# Mutations in a nanobody against an archaeal TRM5/TYW2-type methyltransferase

Target sequence: MQENVRLNRVYGKVIPILGDAKDVIEKRLCHVADRVLMPLPEKAFEYLPYALLTLKKAGGWIHYYDFEHAKKNENPIEKVKLKVAEKLGSLGTAFEIPYGSVVRTTGPNWYQIVLDIKTKF

Starting nanobody sequence: QVQLVESGGGLVQAGASLRLSCAASGSTGSGLDNRMGWYRQAPGKQRELVAAIAAVYDRTNYADSVKGRFTISRDRAKNMVYLQMNSLKPEDTAVYYCNFQEWIDYKKYDSWGQGTQVTVSS

Co-folded model of the target and the binder:
Amino acid sequence: MQENVRLNRVYGKVIPILGDAKDVIEKRLCHVADRVLMPLPEKAFEYLPYALLTLKKAGGWIHYYDFEHAKKNENPIEKVKLKVAEKLGSLGTAFEIPYGSVVRTTGPNWYQIVLDIKTKF
Amino acid sequence: QVQLVESGGGLVQAGASLRLSCAASGSTGSGLDNRMGWYRQAPGKQRELVAAIAAVYDRTNYADSVKGRFTISRDRAKNMVYLQMNSLKPEDTAVYYCNFQEWIDYKKYDSWGQGTQVTVSS
């Protein structure tokens, strides 16, 4: 599977959110990106509003990584989708999540999930 | 924790306007992971969202029943949120509650004001 093909099809300014970037985003990176990469699963949920702030006002894409626990009868992709959708909805965002997949397992019943989130303003 | 105090309610005639205000104090957060809003509850009915304004982009959303008549806005410097209610109808009669909603540790938390009565007479 070629992850790079999807990245290459979403061209424009790409901003990765790496660690403690809240002040930098608020002061210097508002509305600058066509796409935001959130490669740090432990920070992604917290930084969702900052990813929205970084995107251009017309909208764009968020490449969202997370860790999720899922029991035998649970779908980890859907669990992450529901969690992210609830937060984006509460933030007043129009969005779709057309793609999600398991990147890898990280331990018993633990998964690294990626979502592609398309936002519209 | 956040404390919310509403004002501006009252009795008005149909077609009139009112402006509700909500003063927020306490730990309102410094991030974008929150929103403020107005809910209302008429006797015998469930509390319903009227309007909300998110910290990120000041994005607003409205109940269908108030679109075009009500406007939510905020003054970040004064920590105030407002609901301008125009073309009021008797069916807008309710107790109006200010709400502050924030996300902490993957959970959503709501704070509420005590409410202010709005009564619209025919």
């Amino acid at each position: 599977m070629q992850e790079n093909v999807r990245l290459n099809r979403v061209y424009g300014k790409v901003i990765p959110i790496l660690g403690d970037a809240k002040d930098v985003i608020e002061k210097r990176l508002c509305h600058v990106a066509d796409r935001v990469l959130m490669p740090l699963p432990e920070k992604a949920f917290e930084y969702l509003p900052y990813a929205l702030l970084t995107l251009k006002k017309a909208g764009g894409w968020i490449h969202y990584y997370d860790f999720e626990h899922a029991k035998k009868n649970e779908n980890p992709i859907e669990k992450v989708k529901l969690k992210v959708a609830e937060k984006l909805g509460s933030l007043g965002t129009a969005f779709e999540i057309p793609y999600g997949s398991v990147v890898r397992t990280t331990g018993p019943n633990w998964y690294q999930i990626v979502l592609d989130i398309k936002t519209k303003f | 924790q956040v404390q919310l105090v509403e004002s501006g309610g009252g009795l008005v005639q149909a077609g009139a306007s009112l402006r509700l205000s909500c003063a927020a104090s306490g730990s309102t957060g410094s991030g974008l992971d929150n929103r403020m809003g107005w809910y209302r509850q008429a006797p015998g009915k469930q509390r319903e969202l009227v309007a909300a304004i998110a910290a990120v982009y000041d994005r607003t959303n409205y109940a269908d029943s108030v679109k075009g008549r009500f406007t939510i806005s905020r003054d970040r410097a004064k920590n105030m949120v407002y609901l301008q209610m125009n073309s009021l109808k008797p069916e807008d009669t309710a107790v109006y509650y200010c709400n502050f909603q924030e996300w902490i540790d993957y959970k959503k938390y709501d704070s509420w004001g005590q409410g202010t009565q709005v009564t619209v007479s025919s």

The target was a SAM-dependent methyltransferase TRM5/TYW2-type domain-containing protein from unclassified Candidatus Bathyarchaeota, possibly a single domain of it. The binder was a 122-residue nanobody (VHH), numbered sequentially along the chain.

The site was largely helical. The binder's CDR1 and CDR2 covered a hydrophobic patch formed by target Pro49, Tyr50, Leu52, Leu53 and Leu91, and CDR2 extended to the loop residues His31, Leu55, Gly92 and Phe121. CDR3 lay against target Phe45 and a helix carrying Lys83, Glu86, Lys87 and Ser90.

All structures and effects described here came from computational prediction, and none was measured. Each variant was built on the reference, meaning the best design up to that point, and compared with it.

## Variant 1: L32M/R59H

The L32M/R59H variant was expected to be a weaker binder than the starting design, which remained the reference. Binder Leu32 in CDR1 had packed against target Pro49, Tyr50 and Leu53. Binder Arg59 in CDR2 had rested on target Gly92 and Phe121 and hydrogen-bonded to the Gly92 backbone.

The variant could not be placed reliably on the target, so its new contacts were unknown. Methionine is more flexible than leucine, and histidine lacks the reach of arginine. Either difference could have contributed.

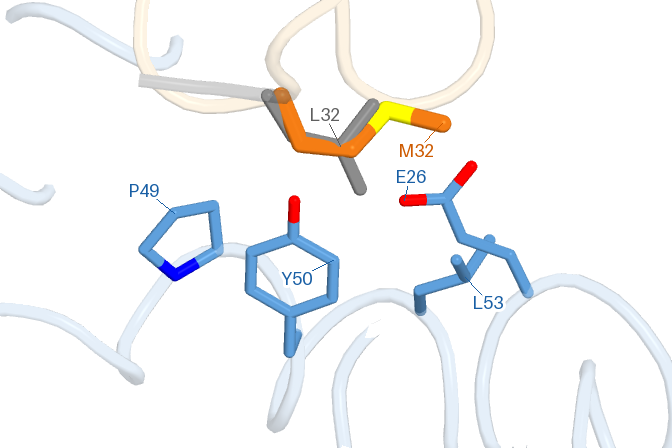
L32M is shown near target Glu26, Pro49, Tyr50 and Leu53, with the old side chain in gray, the new one in orange and target residues in blue. Dashes in these pictures mark polar contacts in a single prediction; the description keeps to bonds found in a majority of the models.

## Variant 2: D33F

With D33F, the nanobody was expected to be a much weaker binder, and the mutation was discarded. Binder Asp33 in CDR1 had touched target Pro49 and formed a salt bridge with Lys87. No dependable binding geometry emerged with phenylalanine. A bulky, uncharged ring cannot form that salt bridge, which suggested that the position depended on negative charge, small size or both.

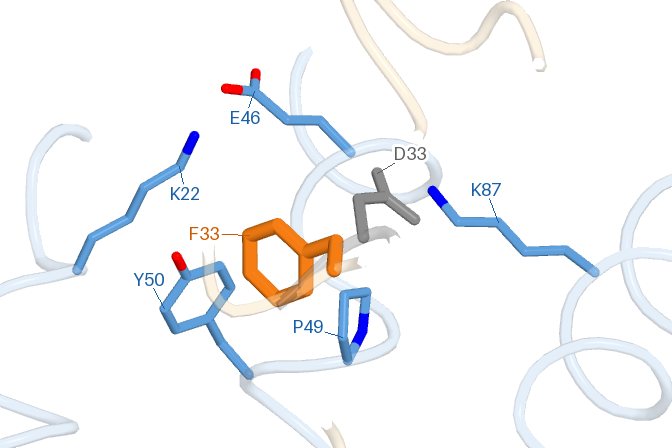
D33F is shown near target Pro49, Tyr50 and Lys87, with the variant superimposed on the earlier design's pose.

## Variant 3: R59F/W103Y

Combining R59F with W103Y gave what was expected to be a weaker binder, so the reference stood. Binder Trp103 in CDR3 had lain against target Phe45, Glu86, Lys87 and Ser90, with a hydrogen bond to Ser90. Tyrosine offers a smaller ring and places its polar group differently. At binder position 59, phenylalanine could not supply the side-chain hydrogen bond that arginine can offer the target Gly92 backbone. The modelled complex was uncertain, and the two effects could not be separated.

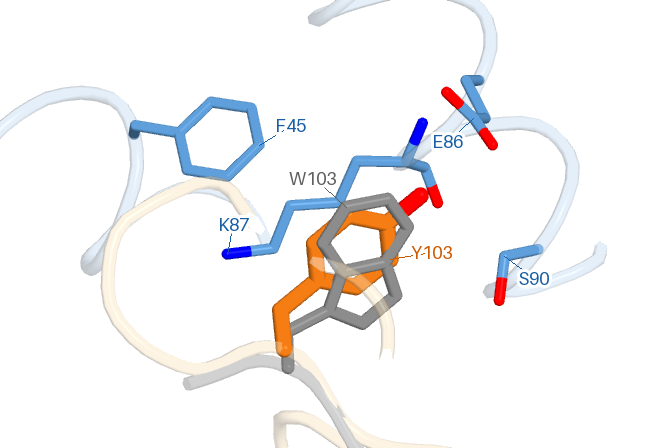
W103Y is shown with target Phe45, Glu86, Lys87 and Ser90.

## Variant 4: D33L/V56F

The D33L/V56F variant was expected to be a far weaker binder and was not kept. Binder Val56 in CDR2 had nestled among target Leu52, Leu53 and Leu91, where phenylalanine may have been too large. Leucine at binder position 33 also removed the charge that had paired with target Lys87. No trustworthy pose was obtained. Because D33F alone had already done substantial harm, this result could not establish that V56F was damaging in itself.

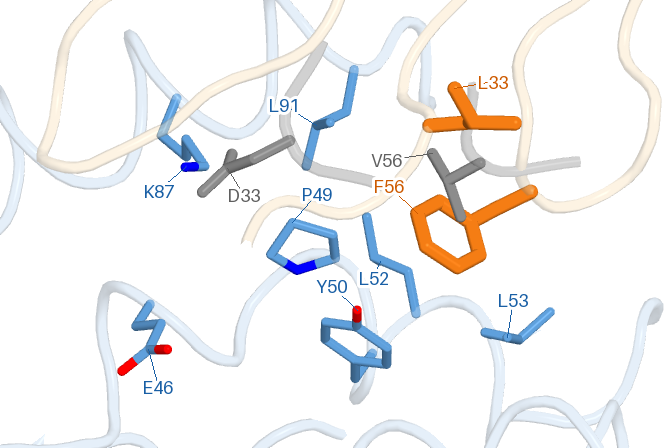
V56F and D33L are shown with target Pro49, Leu52, Leu53, Lys87 and Leu91.

## Variant 5: S30D/Y57R

S30D/Y57R was expected to make the nanobody a stronger binder, and this variant became the reference. Binder Tyr57 in CDR2 had packed against target His31, Leu52, Leu53 and Phe121, and had hydrogen-bonded to His31 and the backbone of Leu52, Leu53 and Leu55.

Arg57 kept the interactions with target His31 and Phe121. It gave up packing on the leucines and instead engaged only their backbone region, hydrogen-bonding to Leu52, Leu55 and now Lys56. A long side chain ending in several donors plausibly suited the backbone carbonyls where this helix ran into a loop. Neither Ser30 nor Asp30 in the binder's CDR1 made a persistent target contact, but the benefit could not be assigned to Y57R alone.

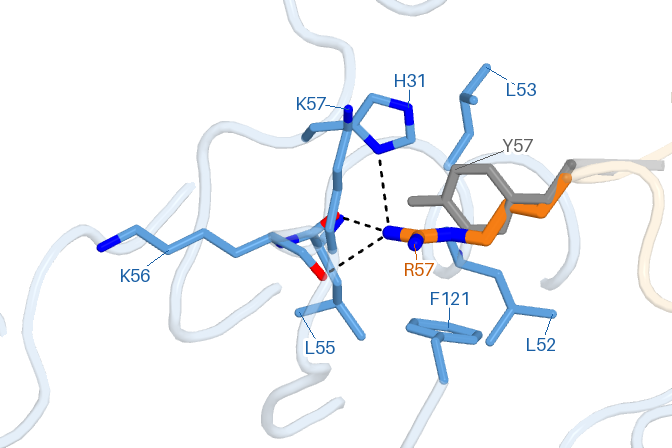
Y57R is shown with target His31, Leu52, Leu53, Leu55, Lys56 and Phe121.

## Variant 6: N34Y/Y106E

The variant carrying N34Y/Y106E was expected to be a stronger binder, and both mutations were carried forward. Binder Tyr106 in CDR3 had packed against target Phe45 and Lys83. Glu106 preserved that packing and added a salt bridge to Lys83, which may have outweighed its proximity to the like-charged target Asp66.

At position 34 in the binder's CDR1, asparagine and tyrosine both only grazed target Leu91. Elsewhere, binder Leu32 lost its packing on target Pro49. The salt bridge was the most visible gain, although neither mutation was tested separately.

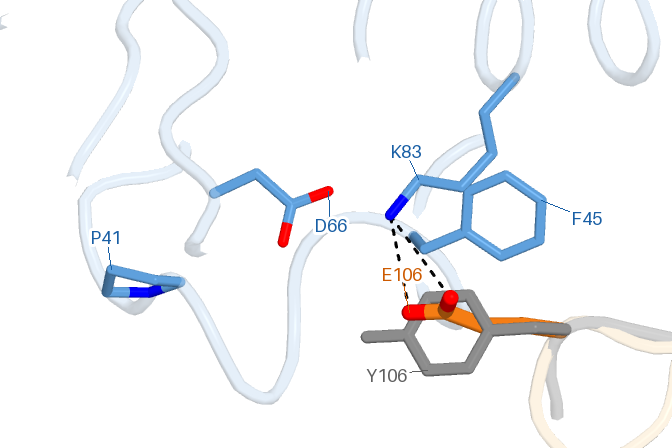
Y106E is shown with target Phe45, Asp66 and Lys83.

## Variant 7: R35G

R35G yielded what was expected to be a much weaker binder, leaving the reference unchanged. Binder Arg35 in CDR1 had leaned on target Ser90 and hydrogen-bonded to its backbone, whereas Gly35 made no lasting contact. The arginine probably helped to hold this end of the target helix. Glycine may also have loosened the binder's own backbone.

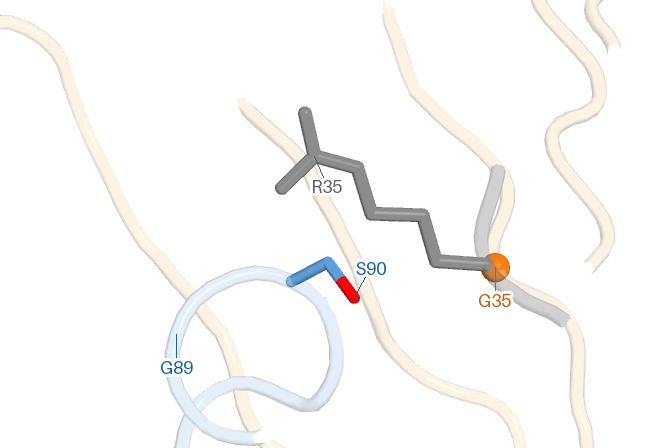
R35G is shown beside target Gly89 and Ser90.

## Variant 8: R35G/A54G

When R35G was paired with A54G, the design was expected to be a far weaker binder and was set aside. Binder Gly35 merely brushed target Ser90. In CDR2, Ala54 had packed on target Leu91, but Gly54 made only glancing contact with Ser90, Leu91 and Gly92.

The neighboring contacts rearranged. Binder Ala55 packed on target Leu91, and Ala55 and Val56 formed backbone-to-backbone hydrogen bonds with target Ser90 and Leu91, respectively. Meanwhile, binder Leu32 and Val56 both lost their packing on target Leu53, and Leu32 lost a backbone hydrogen bond to Tyr50. The new contacts evidently did not compensate, and the effect of A54G by itself remained unknown.

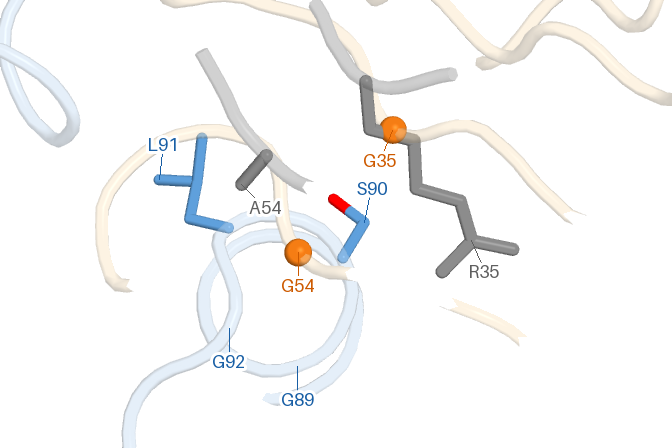
A54G and R35G are shown with target Gly89, Ser90, Leu91 and Gly92.

## Variant 9: A54R

The single mutation A54R was expected to produce a much weaker binder and was rejected. The methyl group of binder Ala54 had sat against target Leu91, while the arginine variant had no well-defined position on the target. A long, charged side chain probably did not fit this close, nonpolar contact.

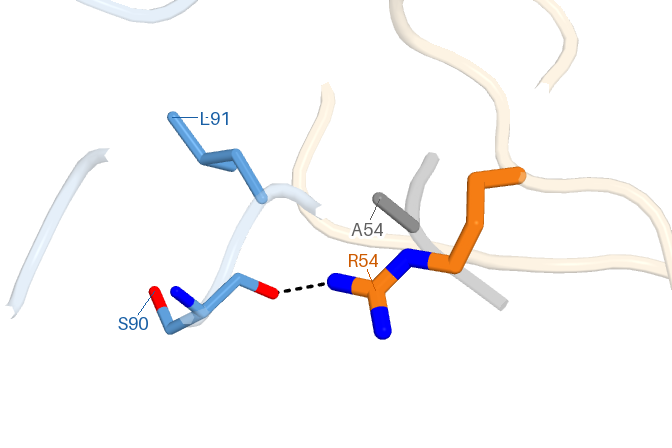
A54R is shown next to target Ser90 and Leu91.

## Variant 10: A54L/R59Y

A far weaker binder was expected from A54L/R59Y, and the reference was retained. Leucine kept binder position 54 hydrophobic but added bulk against target Leu91. Tyrosine replaced the binder arginine that had engaged target Gly92 and Phe121. The model gave no credible arrangement of the complex. Crowding at position 54 would agree with A54R, although loss of Arg59 could also have been responsible.

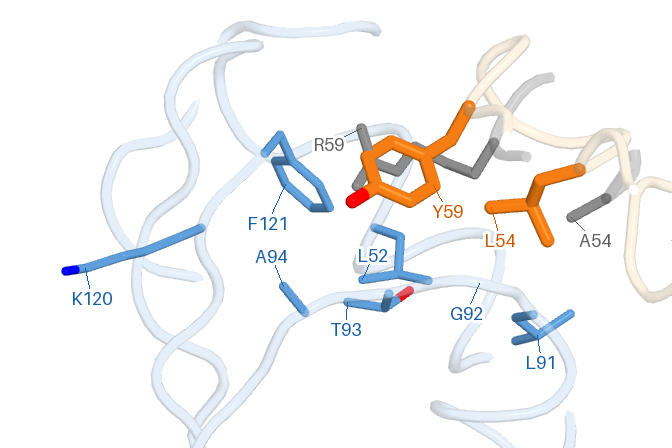
R59Y and A54L are shown with target Leu52, Leu91, Gly92 and Phe121.

## Variant 11: G31P

The G31P variant was expected to be a stronger binder and was adopted as the reference. Like the glycine it replaced in CDR1, binder Pro31 only skimmed target Glu26 and Tyr50. The main change was next door, where binder Asp30 now formed a salt bridge with target Lys22 and both packed on and hydrogen-bonded to Tyr50. Binder Leu32 lost its backbone hydrogen bond to Tyr50.

Proline restricts the backbone, so it may have held CDR1 in a shape that presented the previously introduced aspartate to the target.

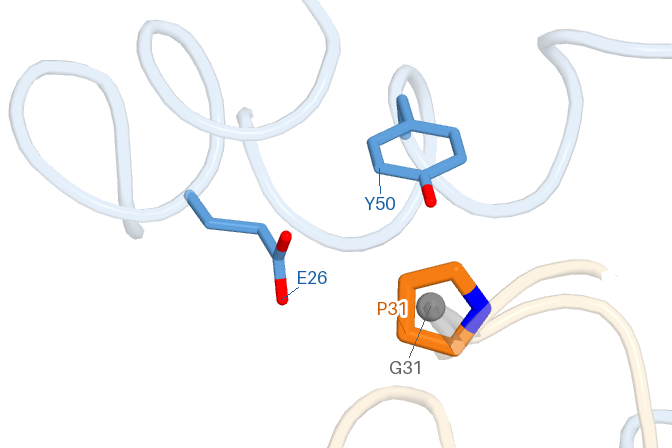
G31P is shown near target Glu26 and Tyr50.

## Variant 12: P31I/W103Y

With P31I/W103Y, the design was expected to be a much weaker binder, and neither mutation was kept. Isoleucine removed the backbone constraint of binder Pro31, near target Glu26 and Tyr50. Tyrosine replaced binder Trp103, which had packed on target Phe45, Glu86 and Lys87 and hydrogen-bonded to Ser90. The binding mode was unresolved. W103Y had now appeared in two unfavorable variants, though always with another mutation.

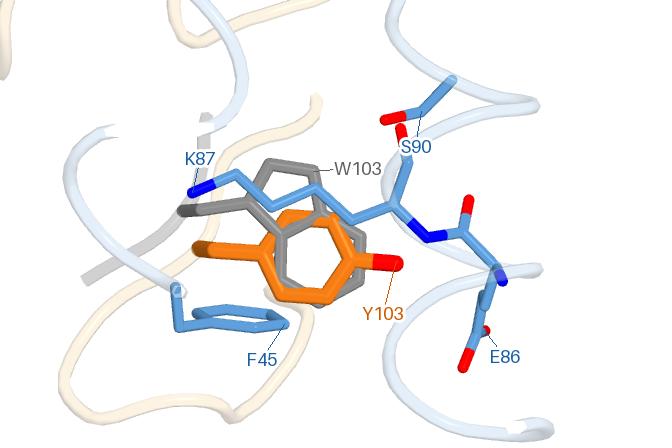
W103Y is shown against target Phe45, Glu86, Lys87 and Ser90.

## Variant 13: P31F

P31F was expected to leave the nanobody a far weaker binder, so the proline stayed. Binder Phe31 made no stable target contact, losing even the light touch on Glu26 and Tyr50. Binder Asp30 gained packing on target Lys22, but there were losses farther away. The hydrogen bond from binder Arg35 to the target Ser90 backbone disappeared, as did the packing of binder Ala54 on Leu91 and of binder Val56 on Leu53. These scattered changes suggested that position 31 acted through loop shape and the seating of the nanobody.

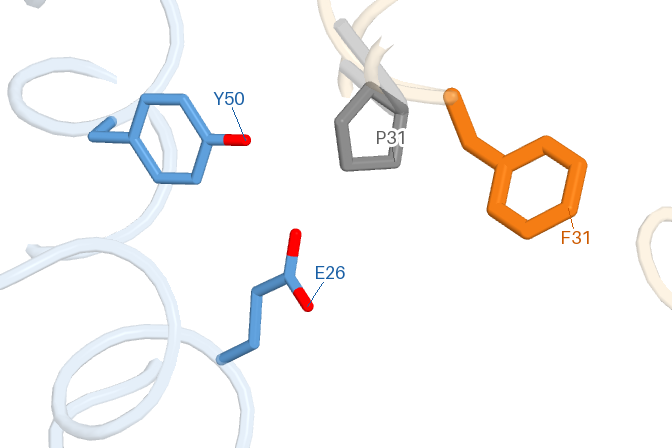
P31F is shown near target Glu26 and Tyr50.

## Variant 14: D105G

The D105G variant was expected to be about as strong a binder as the reference, which was kept. Binder Asp105 in CDR3 had made no consistent target contact, and Gly105 only just reached target Phe45. The side chain appeared to contribute little to the interface.

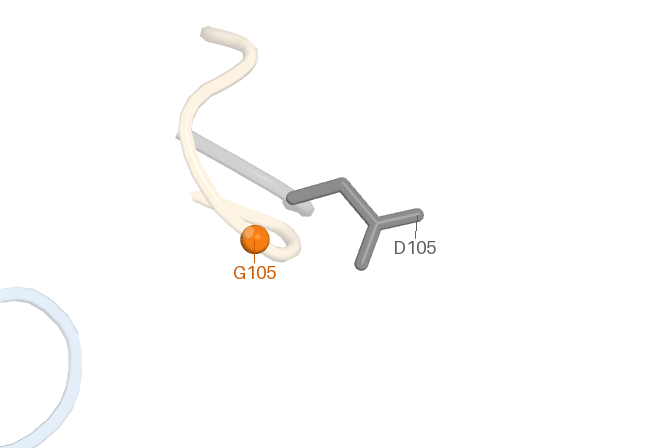
D105G is shown with no target residue near enough to be drawn.

## Variant 15: K108R

With K108R, the nanobody was expected to be neither a stronger nor a weaker binder, and the mutation was not adopted. Lysine and arginine at this CDR3 position both formed a salt bridge with target Glu86. Binder Trp103 traded its packing on Glu86 for packing on target Ser90 and Leu91, and binder Gln101 took over the hydrogen bond to Ser90. These exchanges apparently balanced out.

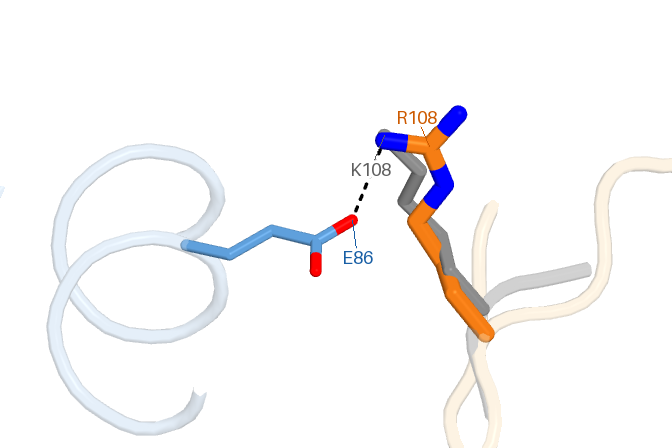
K108R is shown with target Glu86.

## The best design

The best design was variant 11, which carried S30D/G31P/N34Y/Y57R/Y106E. It had a confidently modelled interface and was expected to be a much stronger binder than the starting nanobody.

Final sequence: QVQLVESGGGLVQAGASLRLSCAASGSTGDPLDYRMGWYRQAPGKQRELVAAIAAVRDRTNYADSVKGRFTISRDRAKNMVYLQMNSLKPEDTAVYYCNFQEWIDEKKYDSWGQGTQVTVSS

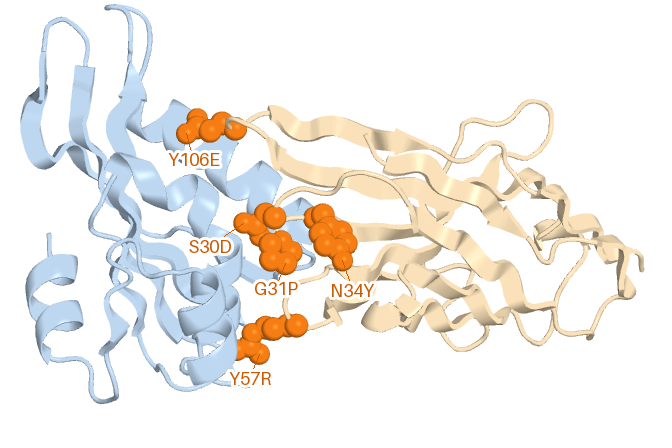
The final complex is shown with the target in pale blue, the binder in pale orange and the side chains that differ from the start as orange spheres.

## What the predictions favored at this site

The predictions favored compact hydrophobic side chains on the central patch, with binder Leu32 on target Tyr50 and Leu53, Val56 among Pro49, Leu52, Leu53 and Leu91, and Ala54 on Leu91. Binder Trp103 provided a broad aromatic contact with target Phe45 and the Glu86–Ser90 stretch. Of these positions, only 54 was mutated on its own.

Around this core, the favored design matched the target's charges. Binder Asp30, Asp33 and Glu106 paired with target Lys22, Lys87 and Lys83, respectively, and either lysine or arginine at binder position 108 served target Glu86. Arginines at binder positions 35, 57 and 59 hydrogen-bonded to the target backbone at Ser90, at Leu52, Leu55 and Lys56, and at Gly92, respectively. Proline was preferred at binder position 31, probably for the shape it gave CDR1.

The clearest changes to avoid in the binder were phenylalanine at positions 31 or 33, glycine at 35 and arginine at 54. Paired mutations also argued, less directly, against adding bulk at 54 or 56 and against replacing Arg59 or Trp103.